Side-chain recognition between a nanobody and a DUF484 domain-containing protein

The target, a DUF484 domain-containing protein from Cereibacter changlensis, possibly represented by a single domain: MQDNEEIRDRLRSTLGEIPTALLPLIERHQDNLRLLVETLNRAGHPPDVVRESVRDLMAAHENDILAALDGMESK

The starting binder, a nanobody (VHH) of 119 residues: QVQLVESGGGLVQAGGSLRLSCAASGSISRIIVTGWYRQAPGKQRELVAAIVSNGYIYYADSVKGRFTISRDNAKNTVYLQMNSLKPGDTAVYYCNLLALGKSRLQLYWGQGTQVTVSS

Predicted starting complex, target first:
Amino acid sequence: MQDNEEIRDRLRSTLGEIPTALLPLIERHQDNLRLLVETLNRAGHPPDVVRESVRDLMAAHENDILAALDGMESK
Amino acid sequence: QVQLVESGGGLVQAGGSLRLSCAASGSISRIIVTGWYRQAPGKQRELVAAIVSNGYIYYADSVKGRFTISRDNAKNTVYLQMNSLKPGDTAVYYCNLLALGKSRLQLYWGQGTQVTVSS
């Protein structure tokens, strides 16, 4: 079954080229990741908790990026 | 604005059990992690248990097998079930909540609940 996951894998193989329209979204994601790690470290969370929290936030970022890419493909 | 209210503390004999609750109220956006900390007199605050929104759970070595953290998303409440309590578990227990608002991460702390374990 060829589905959205297979299409996403092909887009990842070409993600060396990031469309300019995505840059503000990516910058926001990087800022959020920096703040997350700094905040959890300051609060004394161990590396395991920090790592899993990052994993959770990255999954949300991936969904944001994929939604943005889907909107661009409708051209 | 988010408020965290801990409850369920009290006096209990060694070997006993208590269940702590951390209820969050107010406008809560994306929760990232909820943690339970404790601070005994003359000691530094230490992380006891944490639950990440993706389901990952952490326990400090001193409480593994005795404490269980859980979450009820419908009530925006996190629990800490404490079994086989020891006098060394005596402390003020605090919950905290890290949430991602629209543009900033925000860390919230509760006021704390006292747990006293007598021998």

The site is mostly helical. One stretch of the target runs from the polar R28, D31 and N32 through L35, L36, T39 and L40 to A43. A loop of G44, H45 and P46 leads into a second helical stretch, where V49, L57, A59 and A60 lie among the polar E52, S53, D56 and N63. Residues are numbered sequentially along each chain, so nanobody positions do not follow an antibody numbering scheme.

All structures and binding changes described here are computed predictions, not measurements. Each candidate is made from, and compared with, the reference, meaning the best design up to that point. The first reference is the starting nanobody, for which no reliable binding orientation emerges.

1. A99G + S103D, both in CDR3, is predicted to strengthen binding. The nanobody now adopts a defined orientation, with D103 lying against target R28 and G99 making no consistent contact. A carboxylate is a natural partner for arginine, while glycine may let the loop bend more freely, but their contributions cannot be separated here. Both substitutions are carried forward.

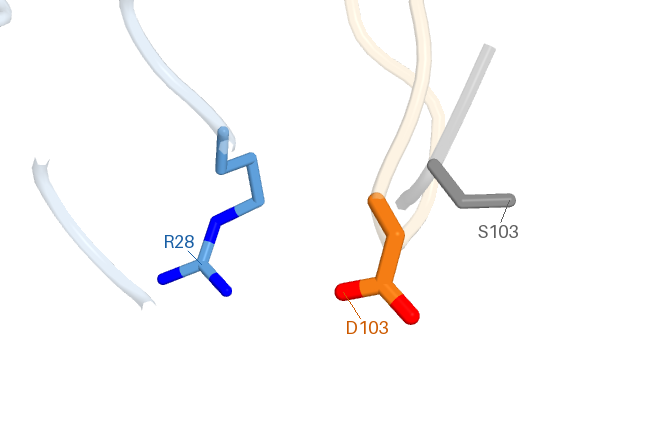
S103D beside target R28, with the old side chain in gray, the new one in orange and target residues in blue. Each close-up shows one of several predicted models, with close polar atoms joined by dashes; the description keeps to bonds found in a majority of the models.

2. With I32H + Y56P, predicted binding is weaker. In the reference, I32 of CDR1 rests against target S53 and L57. Y56 of CDR2 hydrogen-bonds to target D48 and lies across D48, V49 and E52. The candidate has no dependable placement on the target. Histidine may be too polar for the surface beside L57, or proline may distort CDR2. The reference is unchanged.

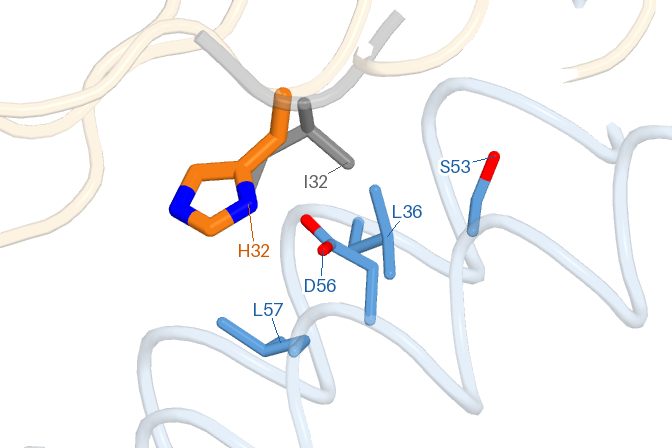
I32H with target L36, S53, D56 and L57.

3. A50G is predicted to be beneficial. A50, in CDR2, only grazes target H45, and glycine makes no lasting contact, so the differences appear elsewhere. Framework Y37 now meets target A43, R104 of CDR3 meets target R28, and L98 of CDR3 gains target T39 while losing L36. Removing a methyl group plausibly lets the nanobody settle a little differently against the helix. This candidate becomes the reference.

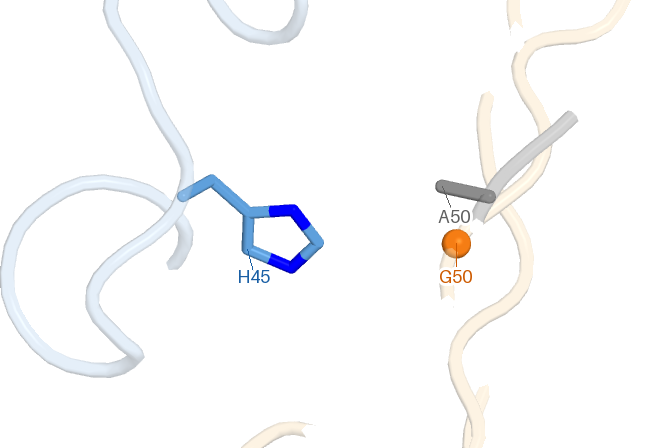
A50G next to target H45.

4. R30Y + Q106A is predicted to bind much more weakly. R30 of CDR1 forms a salt bridge with target D56 and leans on A60, whereas Q106 of CDR3 merely brushes target L35. After the substitutions, the orientation is uncertain. Tyrosine cannot supply a positive charge, which makes the lost ion pair the likelier cause, although an effect of A106 is not excluded. Neither substitution is kept.

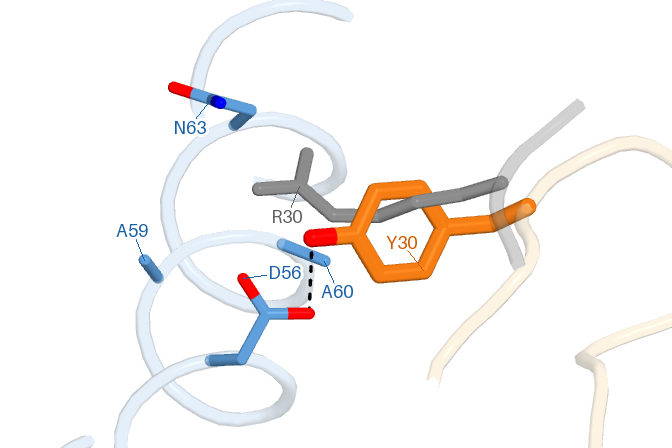
R30Y with target D56, A59, A60 and N63.

5. For L100R, predicted binding is far weaker. L100 of CDR3 makes a leucine-to-leucine contact with target L57, and with arginine in its place no convincing complex forms. Because this substitution stands alone, the effect belongs to position 100. The likely reason is that a long, charged side chain is costly to bury against a hydrocarbon surface that leucine fits well. L100 stays.

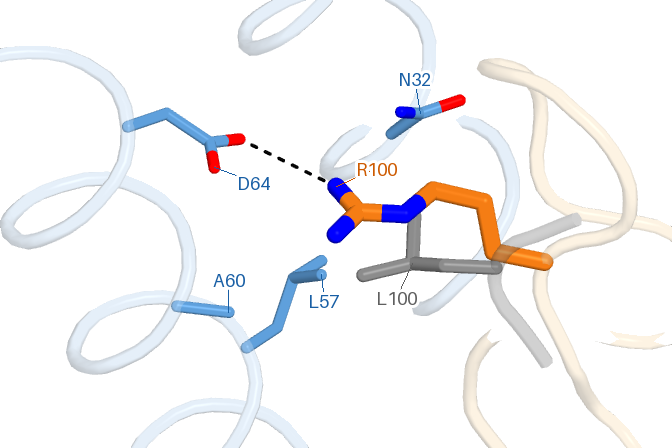
L100R among target N32, L57, A60 and D64.

6. R30I + L107F is predicted to be strongly deleterious. The candidate gives up the arginine that pairs with target D56, enlarges the CDR3 residue that touches target T39, and loses its defined binding mode. Isoleucine might still cover target A60, but it offers nothing to a carboxylate. The phenyl ring could also crowd T39, so the cause is not isolated. The reference stands.

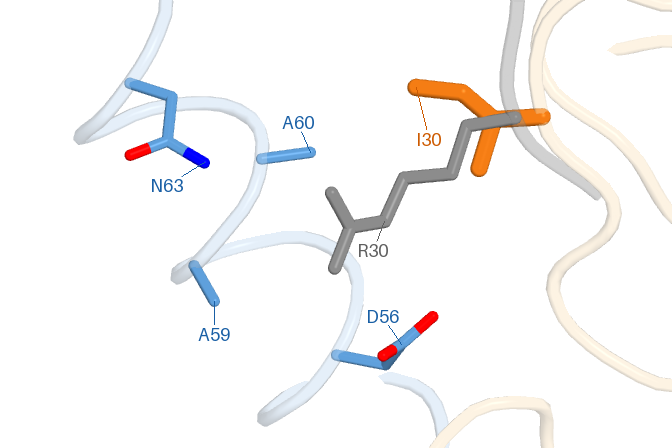
R30I with target D56, A59, A60 and N63.

7. I32R + S53P is predicted to weaken binding greatly. In the reference, I32 nestles against target S53, D56 and L57, and the nanobody's own S53, in CDR2, hydrogen-bonds to target D56. The candidate cannot be placed with confidence. Arginine might seem a good match for D56, but like histidine it brings a polar group to a partly nonpolar surface. Proline also removes the serine hydroxyl and restricts the backbone. Either could account for the result, and both are discarded.

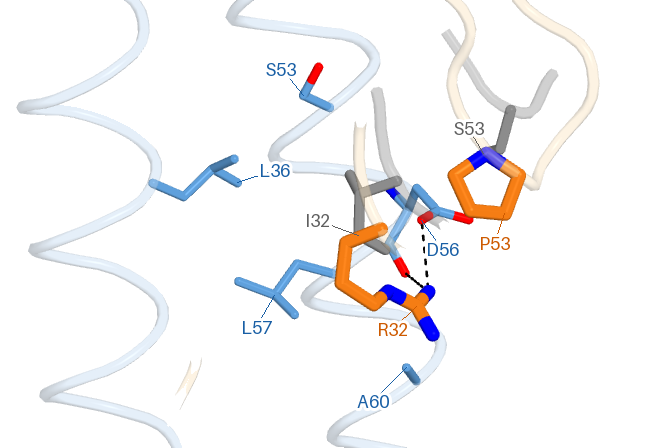
I32R + S53P with target L36, S53, D56, L57 and A60.

8. Y58E is predicted to bind far more weakly. Y58 of CDR2 covers target P46 and V49, at the junction of the loop and the second helix. The glutamate variant has no settled orientation. The introduced charge is a plausible cause, since these residues offer a carboxylate no partner and the acidic target residues D48 and E52 are close by in the chain. The result does not show that the ring itself is required. Y58 is retained.

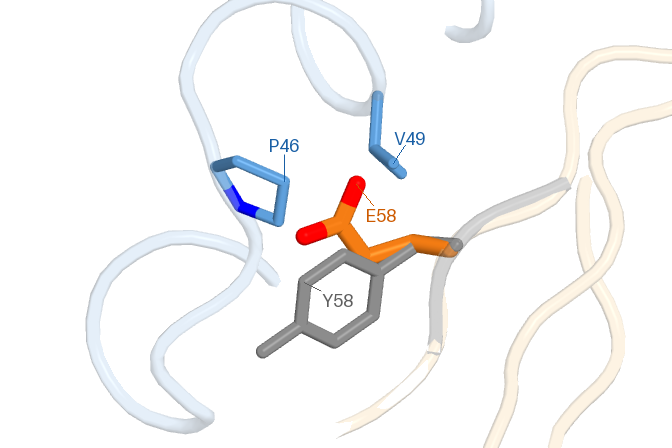
Y58E, laid onto the earlier design's pose, with target P46 and V49.

9. With R30S + S53L, predicted binding is much weaker. Both original side chains engage target D56, one by a salt bridge and the other by a hydrogen bond, and the candidate yields no trustworthy complex. Serine is short and uncharged, and leucine has no side-chain donor, so the aspartate probably loses both partners. Aromatic, aliphatic and small polar replacements of R30 have now fared alike, though each comes with a second substitution. The reference is kept.

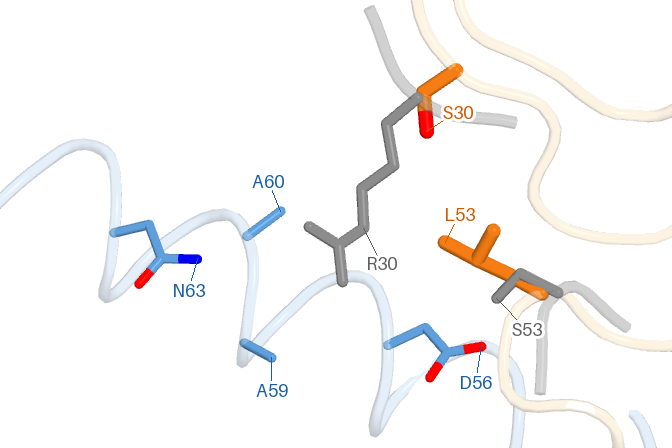
R30S + S53L with target D56, A59, A60 and N63.

10. D103W + L107Y is predicted to be highly deleterious. In the reference, D103 lies along target R28 and forms a salt bridge with it, while a backbone hydrogen bond links it to target N32. L107 touches target T39. With the two aromatic residues, the placement becomes unreliable. Tryptophan removes the charge and adds considerable bulk, and tyrosine, like phenylalanine, may be too large beside T39. Neither is carried forward.

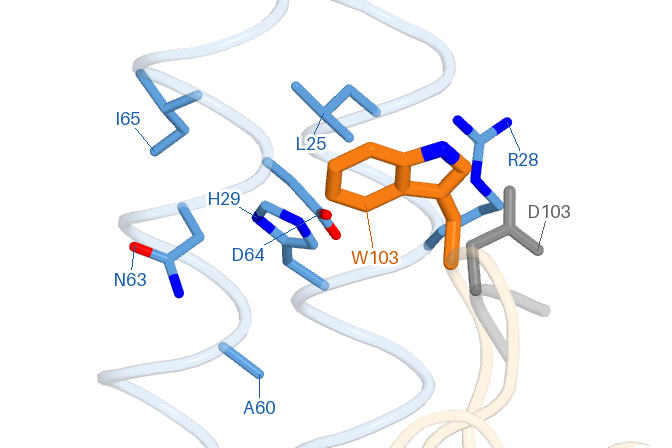
D103W, laid onto the earlier design's pose, with target L25, R28, H29, A60, N63, D64 and I65.

11. L98G + R104L is predicted to weaken binding sharply. L98 sits against target L35, T39 and L40, while R104 runs beside target R28 and forms a salt bridge with D31. No clear binding mode survives. Glycine presumably leaves the hydrophobic face of the helix uncovered, and leucine cannot pair with D31, but the share of each is unknown. The reference holds.

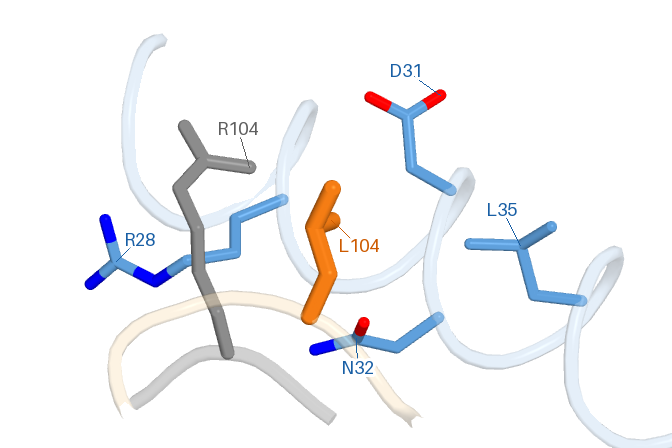
R104L with target R28, D31, N32 and L35.

12. For S53G + D103V, predicted binding is far weaker. The candidate still has a defined orientation, which shows what is lost. V103 keeps the contact with target R28 and the backbone hydrogen bond to N32, but not the salt bridge. G53 only skims target D56, where serine made a hydrogen bond. Other contacts also disappear: nanobody L98 leaves target T39, L100 leaves L57, and R104 leaves R28. The two polar interactions may therefore help hold the rest of the interface in register. Both substitutions are dropped.

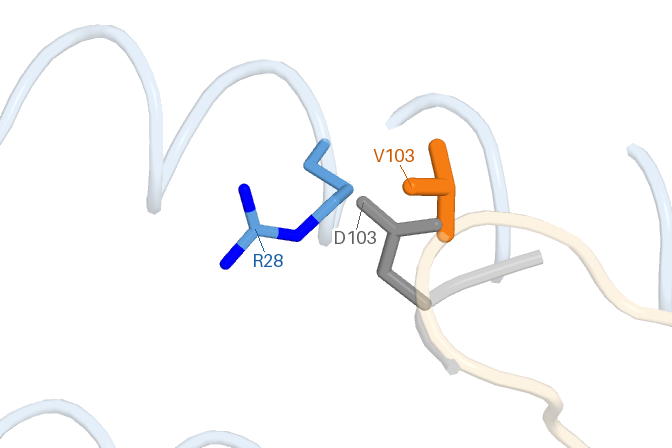
D103V beside target R28, with the old binder laid onto the new pose.

13. Y56S + L107E is predicted to bind more tightly. Y56 had a hydrogen bond to target D48 and lay over D48, V49 and E52, whereas S56 touches only E52. E107 makes just glancing contact with target T39, and nanobody Y58 loses target V49. These contacts do not explain the gain, since the candidate touches less of the target. Smaller or more polar side chains may be easier to accommodate at these positions, but neither substitution can be credited alone. The pair enters the reference.

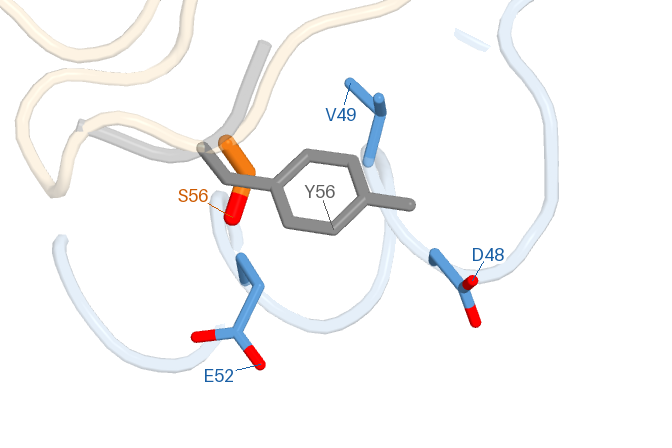
Y56S with target D48, V49 and E52.

14. S56Y + L105V is predicted to be strongly deleterious. The restored tyrosine regains its contacts with target D48, V49 and E52. V105, in CDR3, keeps the backbone hydrogen bond to target N32 and the contacts with N32 and L35, but no longer reaches L36 as leucine did. Elsewhere, nanobody I32 gains target L36 and loses D56, Y58 regains V49, V52 loses V49, and R104 loses R28. Shortening L105 plausibly loosens the fit to the helix, although the return of tyrosine may also contribute. The reference remains in place.

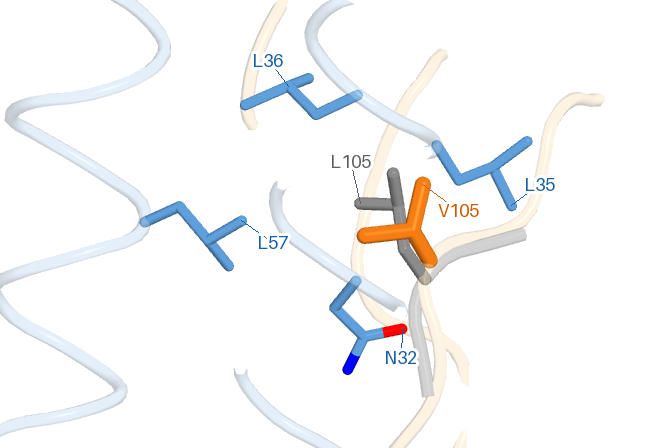
L105V with target N32, L35, L36 and L57.

15. N54G + Y58G is predicted to be neutral. N54 of CDR2 gives up its hydrogen bond to target E52, and Y58 gives up its contact with target P46, leaving both glycines only marginally in touch with the target. The ring at position 58 thus appears dispensable in this setting. That fits the idea that glutamate was harmful through its charge, though it was tried in an earlier reference. With no clear gain, the candidate is not adopted.

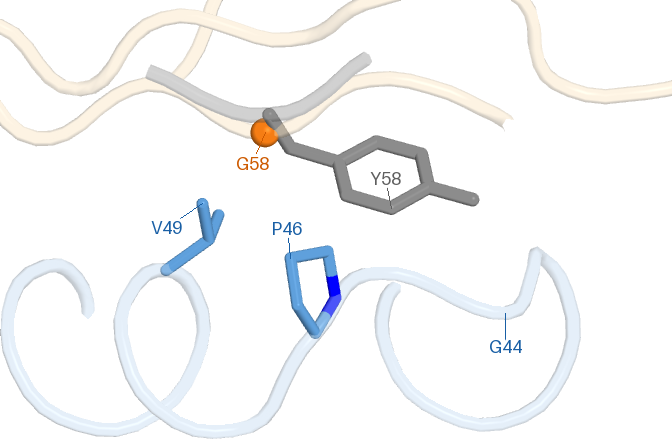
Y58G with target G44, P46 and V49.

16. With N54G alone, predicted binding is essentially unchanged. The asparagine's hydrogen bond to target E52 is lost, but the backbone of nanobody G55 forms one, and S56 exchanges its simple contact with E52 for another. Neighbouring groups appear to compensate, so E52 can be satisfied in more than one way. The reference keeps N54.

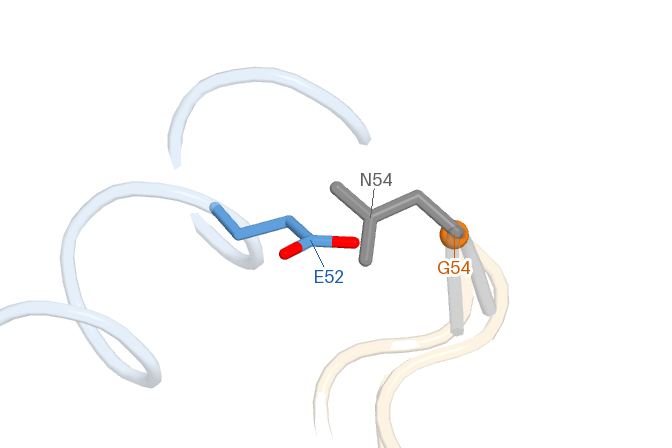
N54G beside target E52.

The best design overall is candidate 13, which carries A50G + Y56S + A99G + S103D + L107E. It is predicted to bind far more tightly than the starting nanobody, and its modelled interface is of moderate confidence.

Its sequence: QVQLVESGGGLVQAGGSLRLSCAASGSISRIIVTGWYRQAPGKQRELVAGIVSNGSIYYADSVKGRFTISRDNAKNTVYLQMNSLKPGDTAVYYCNLLGLGKDRLQEYWGQGTQVTVSS

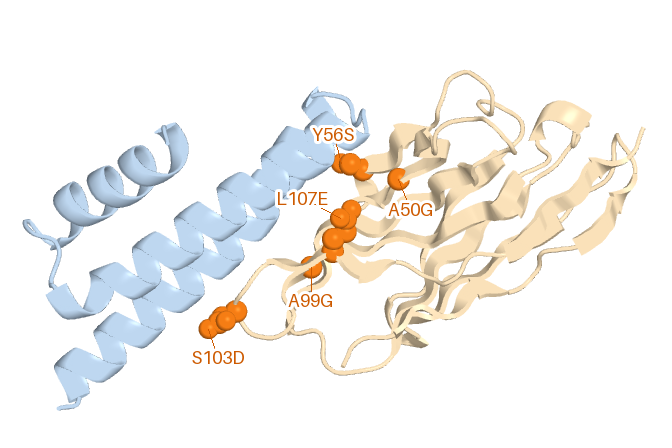
The final complex, with the target in pale blue, the binder in pale orange and the side chains that differ from the start as orange spheres.

The predictions favor a binder that covers the target's hydrophobic helical surface with aliphatic side chains. In the final design, nanobody L98 meets target L36, T39 and L40, L105 meets N32, L35 and L36, and L100 and I32 converge on L57. Around these, the predictions favor complementary polar groups: an acid at position 103 for target R28, a base at 104 for target D31, and an arginine at 30 with a serine at 53 for target D56. Backbone hydrogen bonds from CDR3 to target R28 and N32 complete the arrangement. Most of these preferences are inferred from paired substitutions, and L100 is the one tested alone.

Nearer the target loop, framework Y37 and L47 touch target A43 and H45, and V52 of CDR2 touches V49 and E52. Here small residues often suffice: glycine is favored at nanobody position 50 and tolerated at 54 and 58, and serine at 56 is favored together with glutamate at 107. Glycine at 99, in CDR3, accompanies the acid at 103. The clearest things to avoid are arginine at 100 and glutamate at 58. Less directly, the predictions disfavor shortening L98 or L105, placing polar or charged groups at 32 or aromatic rings at 107, and removing the partners of target R28, D31 and D56.